# Mutating a nanobody against PRTRC system protein C

The target was bacterial PRTRC system protein C, possibly a single domain of it: MSEVVVQVMKREFRFGGKRLPDPNPKLGPEGVRGFYGTQYPELVNAVLEGPVIEGGVQVYRFATRVGKNG

The starting binder was a nanobody, numbered here sequentially along its chain: QVQLQESGGGLVQAGGSLRLSCAASGQTSSIDALGWFRQAPGKEREFVALIDTDDGGTYYADSVQGRFTISRDNAETTVYLQMNSLKPEDTAVYYCAALEILSSLGGKFILYWGQGTQVTVSS

A model of the two together, with the target as the first chain:
């Protein structure tokens, strides 16, 4: 008799070299960016990248724009 | 509107423990999570822990994982933060927070704040 365990894929957020734990799964990735804006004000202008699947985890990255872009 | 009242802050030696409480009142039925942020002098307010009001799931900042435990009283809208193995770097004003998610995609939310309670950890 086999038993199937359903696992929800976890999310991980990164900003530079920092790991930002998922604060609540009901927040979409843009919501998570806003959530961490209280701690990292520079996130207000960050670009959301990903997800990339790494080891069964959805990895999102927040990238800041520096300098001039067209 | 939601009102949040913290208690339990104080002075404690490193390695010690404290338990914070937060009573939520008002329009609490729309609140998706309750928890704690903290703000040390000269730093931004940082996420500490949240507990989901629907399924009871708990979420922690990396800096407190394994040392702090968030929990909730079933009979009341009271949330607790048990803080063990306290370090001087845990010194901060601790704010109770309520999260209300406004959209089905989770892109919009409101954070409601309590008044804060001081925790000081001496070395």
């Amino acid at each position: 008799m086999s038993e199937v365990v359903v696992q929800v894929m976890k999310r991980e957020f990164r900003f530079g070299g920092k790991r930002l734990p998922d604060p609540n799964p009901k927040l979409g990735p843009e919501g998570v960016r806003g959530f961490y804006g209280t701690q990292y004000p520079e996130l207000v202008n960050a670009v959301l990248e990903g997800p990339v699947i790494e080891g069964g985890v959805q990895v999102y990255r927040f990238a800041t724009r520096v300098g001039k872009n067209g | 509107q939601v009102q949040l009242q913290e208690s339990g802050g104080g002075l404690v030696q490193a390695g010690g423990s404290l338990r914070l409480s937060c009573a939520a009142s008002g329009q609490t039925s729309s609140i998706d999570a309750l928890g704690w942020f903290r703000q040390a002098p000269g730093k931004e307010r940082e996420f500490v822990a949240l507990i989901d009001t629907d399924d009871g799931g708990t979420y922690y900042a990396d800096s407190v994982q394994g040392r702090f435990t968030i929990s909730r009283d079933n009979a009341e809208t009271t949330v607790y933060l048990q803080m063990n193995s306290l370090k001087p770097e845990d010194t901060a004003v601790y704010y109770c927070a309520a999260l209300e998610i406004l959209s089905s995609l989770g892109g919009k939310f409101i954070l409601y704040w309590g008044q804060g309670t001081q925790v000081t950890v001496s070395s």

The target site comprised strand residue Arg19, a loop from Pro21 to Gly28, and helical residues between Glu30 and Pro41. The binder's three variable loops, CDR1 to CDR3, met the target loop, while its framework lay against target Phe35, Tyr36 and Gln39. All structures and effects on binding were computed, not measured. Each trial mutated the parent sequence, meaning the best binder so far.

1. Glycine 107 to serine, in CDR3, drew a predicted verdict of no difference. Glycine had grazed target Gly28 and Gly31, and serine grazed Glu30 and Gly31. Binder Asp54 lost its salt bridge to target Lys26 without apparent cost. The parent stayed.

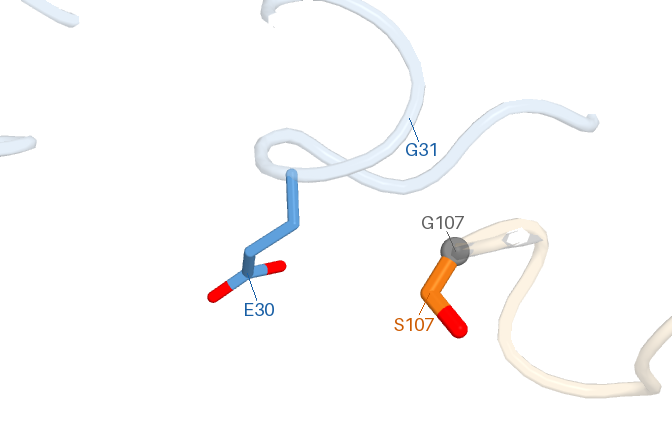
Glycine 107 to serine near target Glu30 and Gly31, with old side chains gray, new ones orange and target residues blue. Each close-up shows one of several predicted models, with close polar atoms joined by dashes; the text goes by what most predictions agree on, which may be fewer bonds.

2. The glycine 106 to aspartate variant was predicted to bind worse and was dropped. This CDR3 glycine had shared a backbone hydrogen bond with target Gly28, whereas aspartate made no lasting contact. Glycine's flexibility may have let the two backbones meet.

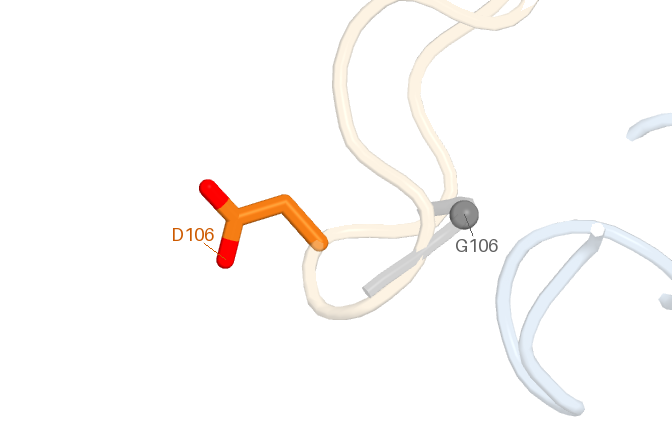
Glycine 106 to aspartate, with the old binder overlaid on the new pose and no target residue close enough to draw.

3. With alanine 33 to serine, threonine 53 to serine and serine 104 to tyrosine, one would expect much weaker binding. In CDR1, Ser33 turned a glancing contact with target Asn24 into a hydrogen bond, while CDR2 position 53 remained out of contact. In CDR3, Tyr104 newly reached target Lys26 and Gly28. However, binder Phe47, Asp62 and Leu99 lost packing against target Pro23, Pro21 and Leu27, respectively. The set was discarded.

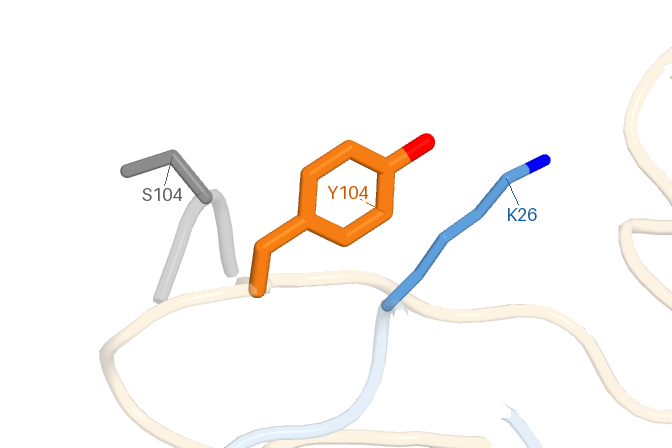
Serine 104 to tyrosine beside target Lys26.

4. Combining alanine 33 to serine, aspartate 52 to valine and serine 104 to tyrosine seemed, in the model, to weaken binding. Ser33 hydrogen-bonded to target Pro23 and Asn24, and Tyr104 rested on target Lys26. In CDR2, Val52 traded a hydrogen bond to target Asn24 and a salt bridge to Lys26 for packing against Asn24 and Pro25. Binder Tyr59 left target Pro23 and Pro25. No single mutation could be blamed, and none was kept.

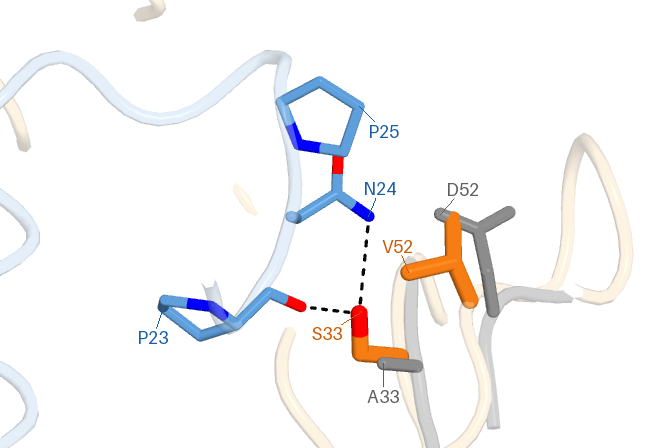
Aspartate 52 to valine and alanine 33 to serine near target Pro23, Asn24 and Pro25, with the old binder overlaid on the new pose.

5. Leucine 50 to valine, aspartate 54 to serine and tyrosine 59 to tryptophan gave reason to expect far weaker binding. The original CDR2 residues had touched target Pro23, Pro25, Lys26 and Phe35. The variant had no reliable placement, so its new contacts were unknown, and it was discarded.

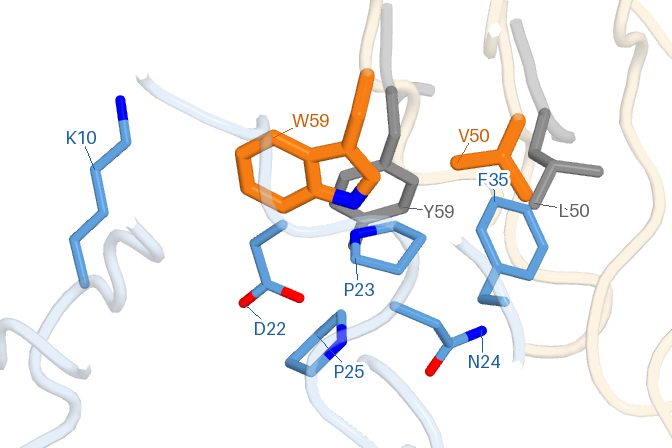
Tyrosine 59 to tryptophan and leucine 50 to valine near target Asp22 through Pro25 and Phe35.

6. For tyrosine 59 to phenylalanine, glycine 106 to arginine and leucine 111 to proline, the prediction was far worse binding. The model could not settle on a complex, and the parent stayed. Losing Gly106 might again have disturbed the bond to target Gly28, though proline could also have distorted CDR3.

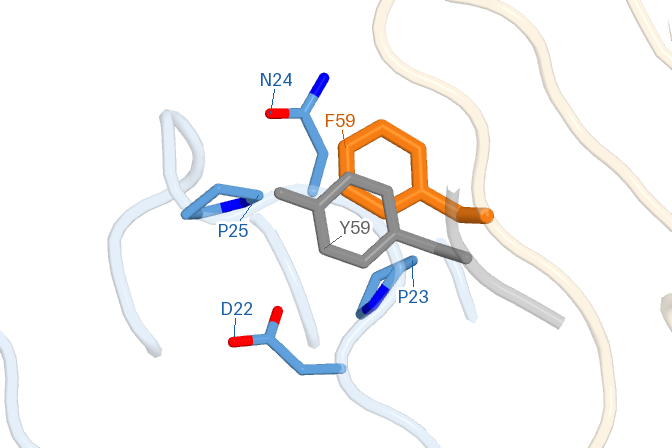
Tyrosine 59 to phenylalanine near target Asp22 through Pro25.

7. The leucine 105 to isoleucine variant was predicted to bind worse and was rejected. Its CDR3 backbone bond to target Gly28 disappeared, and binder Leu99 left target Leu27. Isoleucine branches closer to the backbone than leucine, which may have altered the loop's shape.

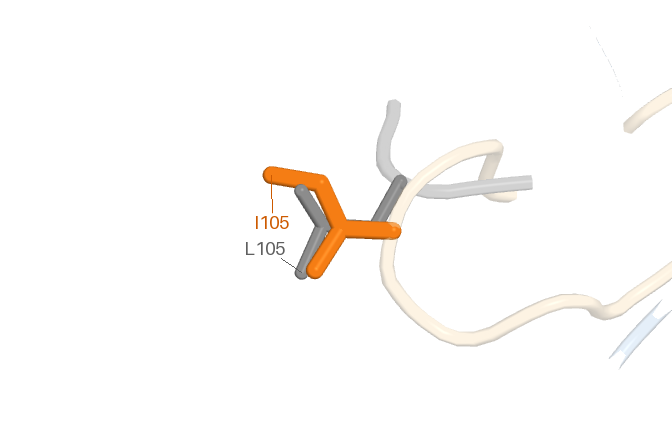
Leucine 105 to isoleucine, with no target residue close enough to draw.

8. With aspartate 52 to isoleucine, one would expect far weaker binding. Isoleucine could not reproduce the aspartate's polar bonds to target Asn24 and Lys26, and no dependable complex emerged. Those bonds may have mattered in this parent, or isoleucine may have been too bulky. Aspartate was retained.

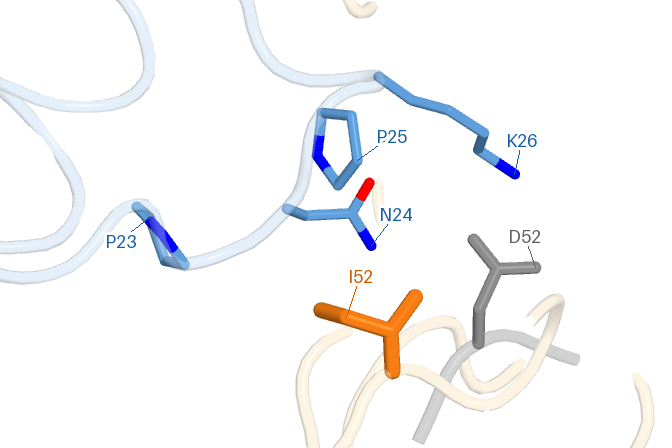
Aspartate 52 to isoleucine near target Pro23 through Lys26.

9. Together, alanine 33 to serine, leucine 50 to phenylalanine and tyrosine 59 to methionine seemed to strengthen predicted binding. Ser33 hydrogen-bonded to target Asn24 and the Pro23 backbone. Phe50 kept leucine's partners, target Pro23 and Phe35, whose rings plausibly suited an aromatic neighbor. Position 59 shifted from target Pro23 and Pro25 to Pro21 and Asp22, and binder Asp52 lost both polar bonds. Credit could not be divided, and this variant became the parent sequence.

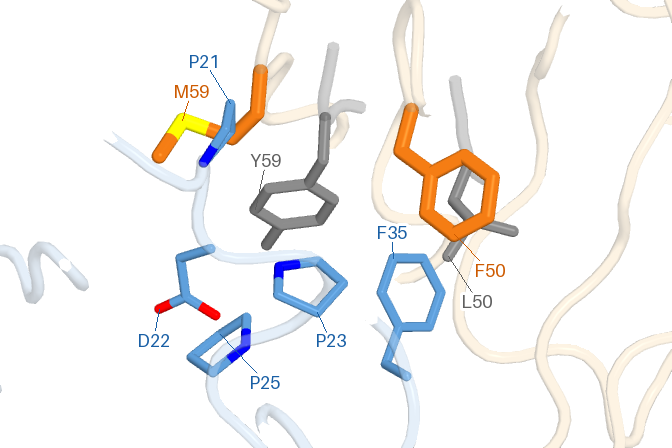
Tyrosine 59 to methionine and leucine 50 to phenylalanine near target Pro21, Asp22, Pro23, Pro25 and Phe35.

10. Aspartate 32 to glutamate, in CDR1, gave reason to expect unchanged binding. The longer acid lost some packing but preserved the salt bridge to target Lys26 and the backbone hydrogen bond to Asn24. The parent stayed.

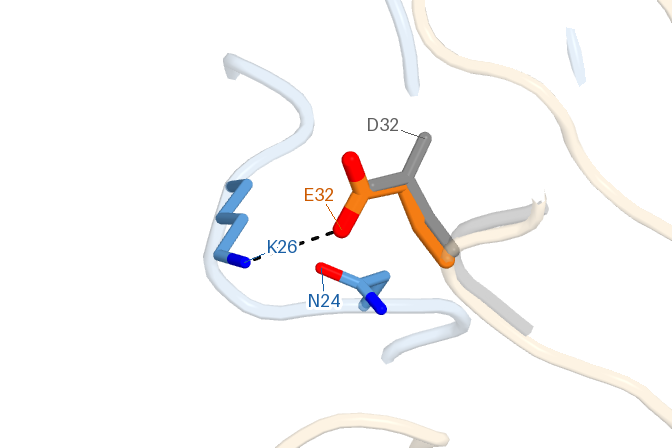
Aspartate 32 to glutamate beside target Asn24 and Lys26.

11. Phenylalanine 50 to arginine drew a predicted verdict of far worse, with no credible binding arrangement. Burying a charge against nonpolar target Pro23 and Phe35 was probably costly. Phenylalanine was kept.

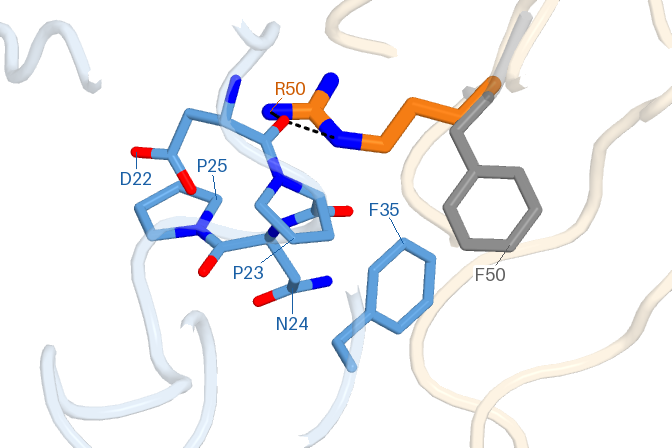
Phenylalanine 50 to arginine near target Asp22 through Pro25 and Phe35.

12. The variant with isoleucine 101 to leucine, serine 104 to arginine and phenylalanine 109 to leucine was predicted to bind far worse. In the parent's CDR3, Ile101 had covered target Asn24, Lys26 and Leu27, Ser104 had bonded to target Gly28, and Phe109 had covered target Leu27, Gly34 and Phe35. An uncertain structure left the cause unresolved, and the set was dropped.

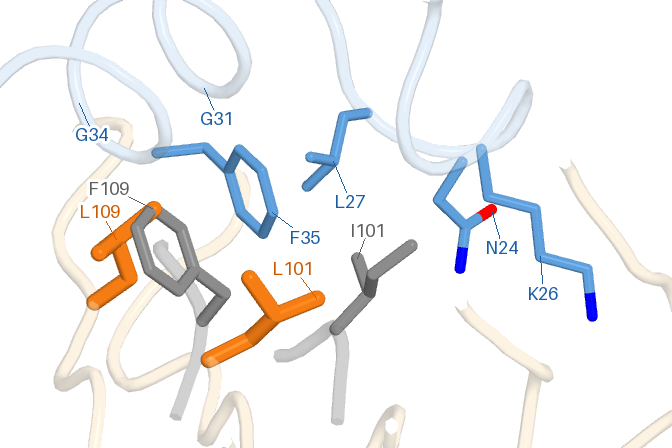
Phenylalanine 109 to leucine and isoleucine 101 to leucine near target Asn24, Lys26, Leu27, Gly31, Gly34 and Phe35.

13. With aspartate 52 to valine, one would expect tighter binding. Aspartate now only brushed the target, whereas valine packed against target Asn24, and binder Asp54 regained its salt bridge to target Lys26. Unlike in trials 4 and 8, the aspartate had no polar bonds to lose, which may explain the difference. This became the parent sequence.

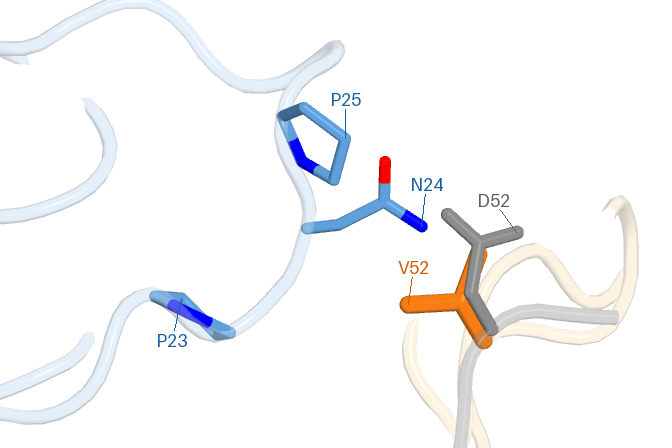
Aspartate 52 to valine beside target Pro23, Asn24 and Pro25.

14. The aspartate 32 to histidine variant seemed, by prediction, to bind about as strongly as the parent, which stayed. The backbone bond to target Asn24 survived while the salt bridge to Lys26 vanished, suggesting that this charge was dispensable.

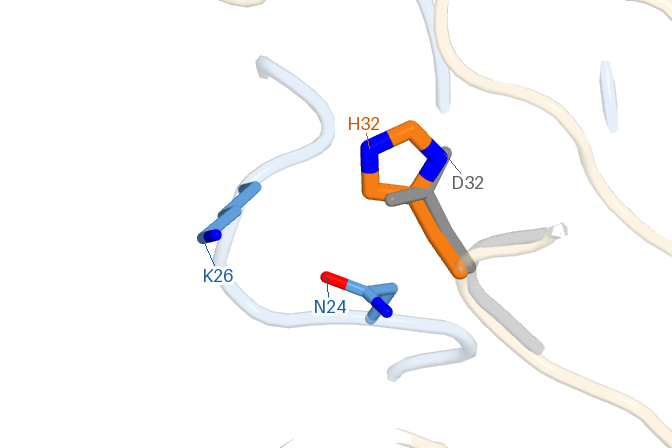
Aspartate 32 to histidine beside target Asn24 and Lys26.

15. Serine 33 to leucine, serine 104 to glutamate and phenylalanine 109 to isoleucine gave reason to expect much weaker binding. The variant could not be placed reliably and was discarded. Losing the hydroxyl facing target Pro23 and Asn24, or the ring against target Leu27 and Phe35, could have contributed.

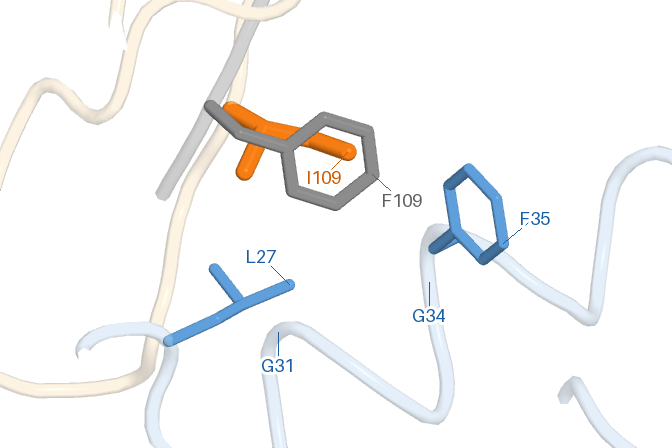
Phenylalanine 109 to isoleucine near target Leu27, Gly31, Gly34 and Phe35.

16. For valine 52 to methionine, glycine 107 to arginine and phenylalanine 109 to glutamate, the prediction was far worse binding. No trustworthy complex formed, and the parent stayed. Glutamate was probably ill suited to the nonpolar patch around target Leu27 and Phe35, although its effect was not isolated.

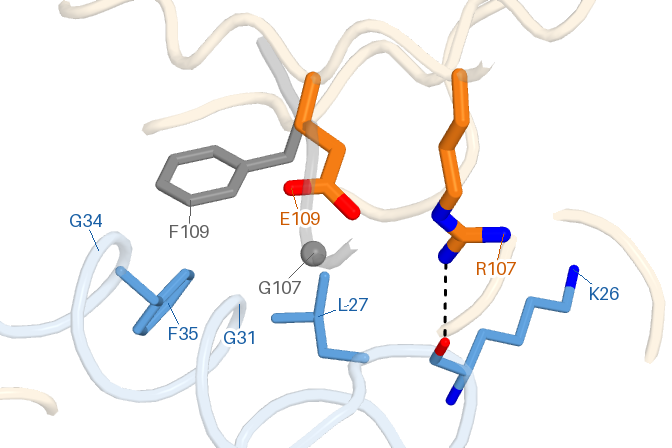
Phenylalanine 109 to glutamate and glycine 107 to arginine near target Lys26, Leu27, Gly31, Gly34 and Phe35.

17. The variant with phenylalanine 50 to leucine, valine 52 to aspartate and serine 104 to arginine was predicted to bind far worse. Leu50 still touched target Pro23 and Phe35, but Asp52 merely skimmed the target loop, and binder Ser33 lost its bond to target Pro23. Arg104 gave up serine's hydrogen bond to target Lys26 and put a like charge beside it, probably causing repulsion. None was kept.

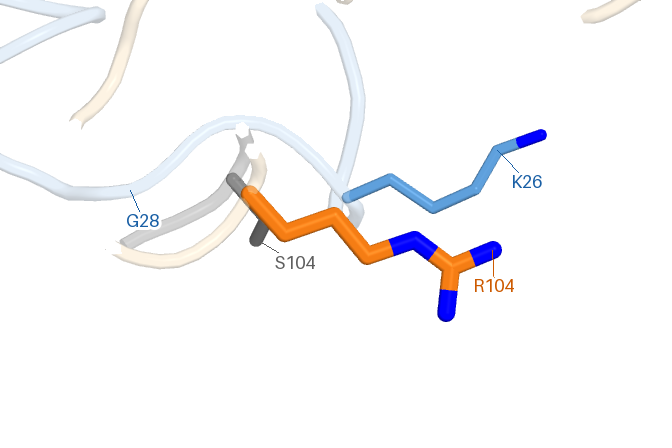
Serine 104 to arginine near target Lys26 and Gly28.

18. With serine 104 to tyrosine, glycine 107 to serine and isoleucine 110 to threonine, one would expect tighter binding. Tyr104 exchanged hydrogen bonds to target Lys26 and Gly28 for packing against Lys26, while binder Leu105 and Gly106 took up backbone bonds to those two residues. Ser107 now leaned on target Glu30, and position 110 remained out of contact. Since Tyr104 had also appeared in poorer variants, the gain probably depended on context. All three were kept.

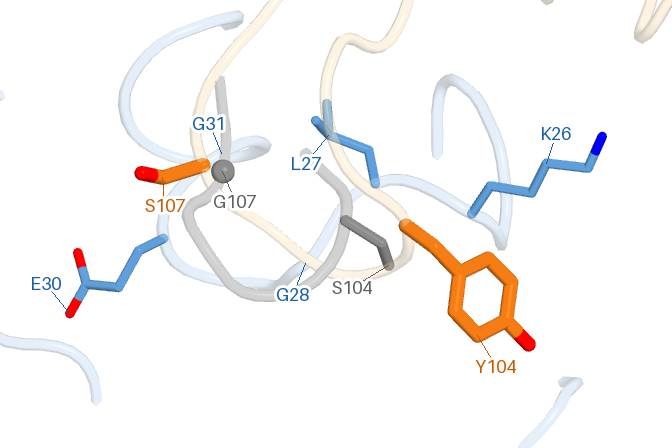
Serine 104 to tyrosine and glycine 107 to serine near target Lys26, Leu27, Gly28, Glu30 and Gly31.

Trial 18 gave the best design overall, with a confidently modelled interface and far better predicted binding than the start: QVQLQESGGGLVQAGGSLRLSCAASGQTSSIDSLGWFRQAPGKEREFVAFIVTDDGGTMYADSVQGRFTISRDNAETTVYLQMNSLKPEDTAVYYCAALEILSYLGSKFTLYWGQGTQVTVSS

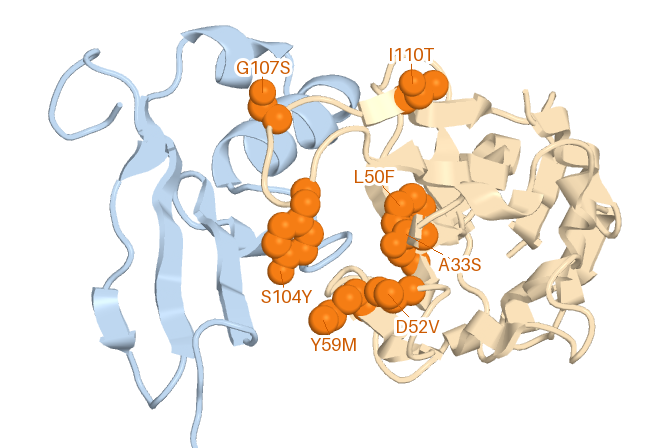
The final complex, with the target pale blue, the binder pale orange and side chains that differ from the start as orange spheres.

Against this target, the predictions favored covering Pro23, Leu27 and Phe35 with nonpolar side chains, here binder Phe50, Ile101 and Phe109. Framework residues Phe37 and Phe47, never mutated, also covered target Phe35. Target Asn24 suited a small hydrogen-bonding residue at binder position 33 and, once Ser33, Phe50 and Met59 were present, a compact valine at 52. Target Lys26 accepted packing from binder Tyr104 and a salt bridge from Asp54, while position 32 tolerated variation. Binder Leu105 and Gly106 supplied backbone bonds to the target loop.

The predictions argued against a charge at binder position 50, isoleucine at 105 and replacing Gly106. Arginine at 104 and loss of the ring at 109 also looked unfavorable, though both were tested only alongside other mutations.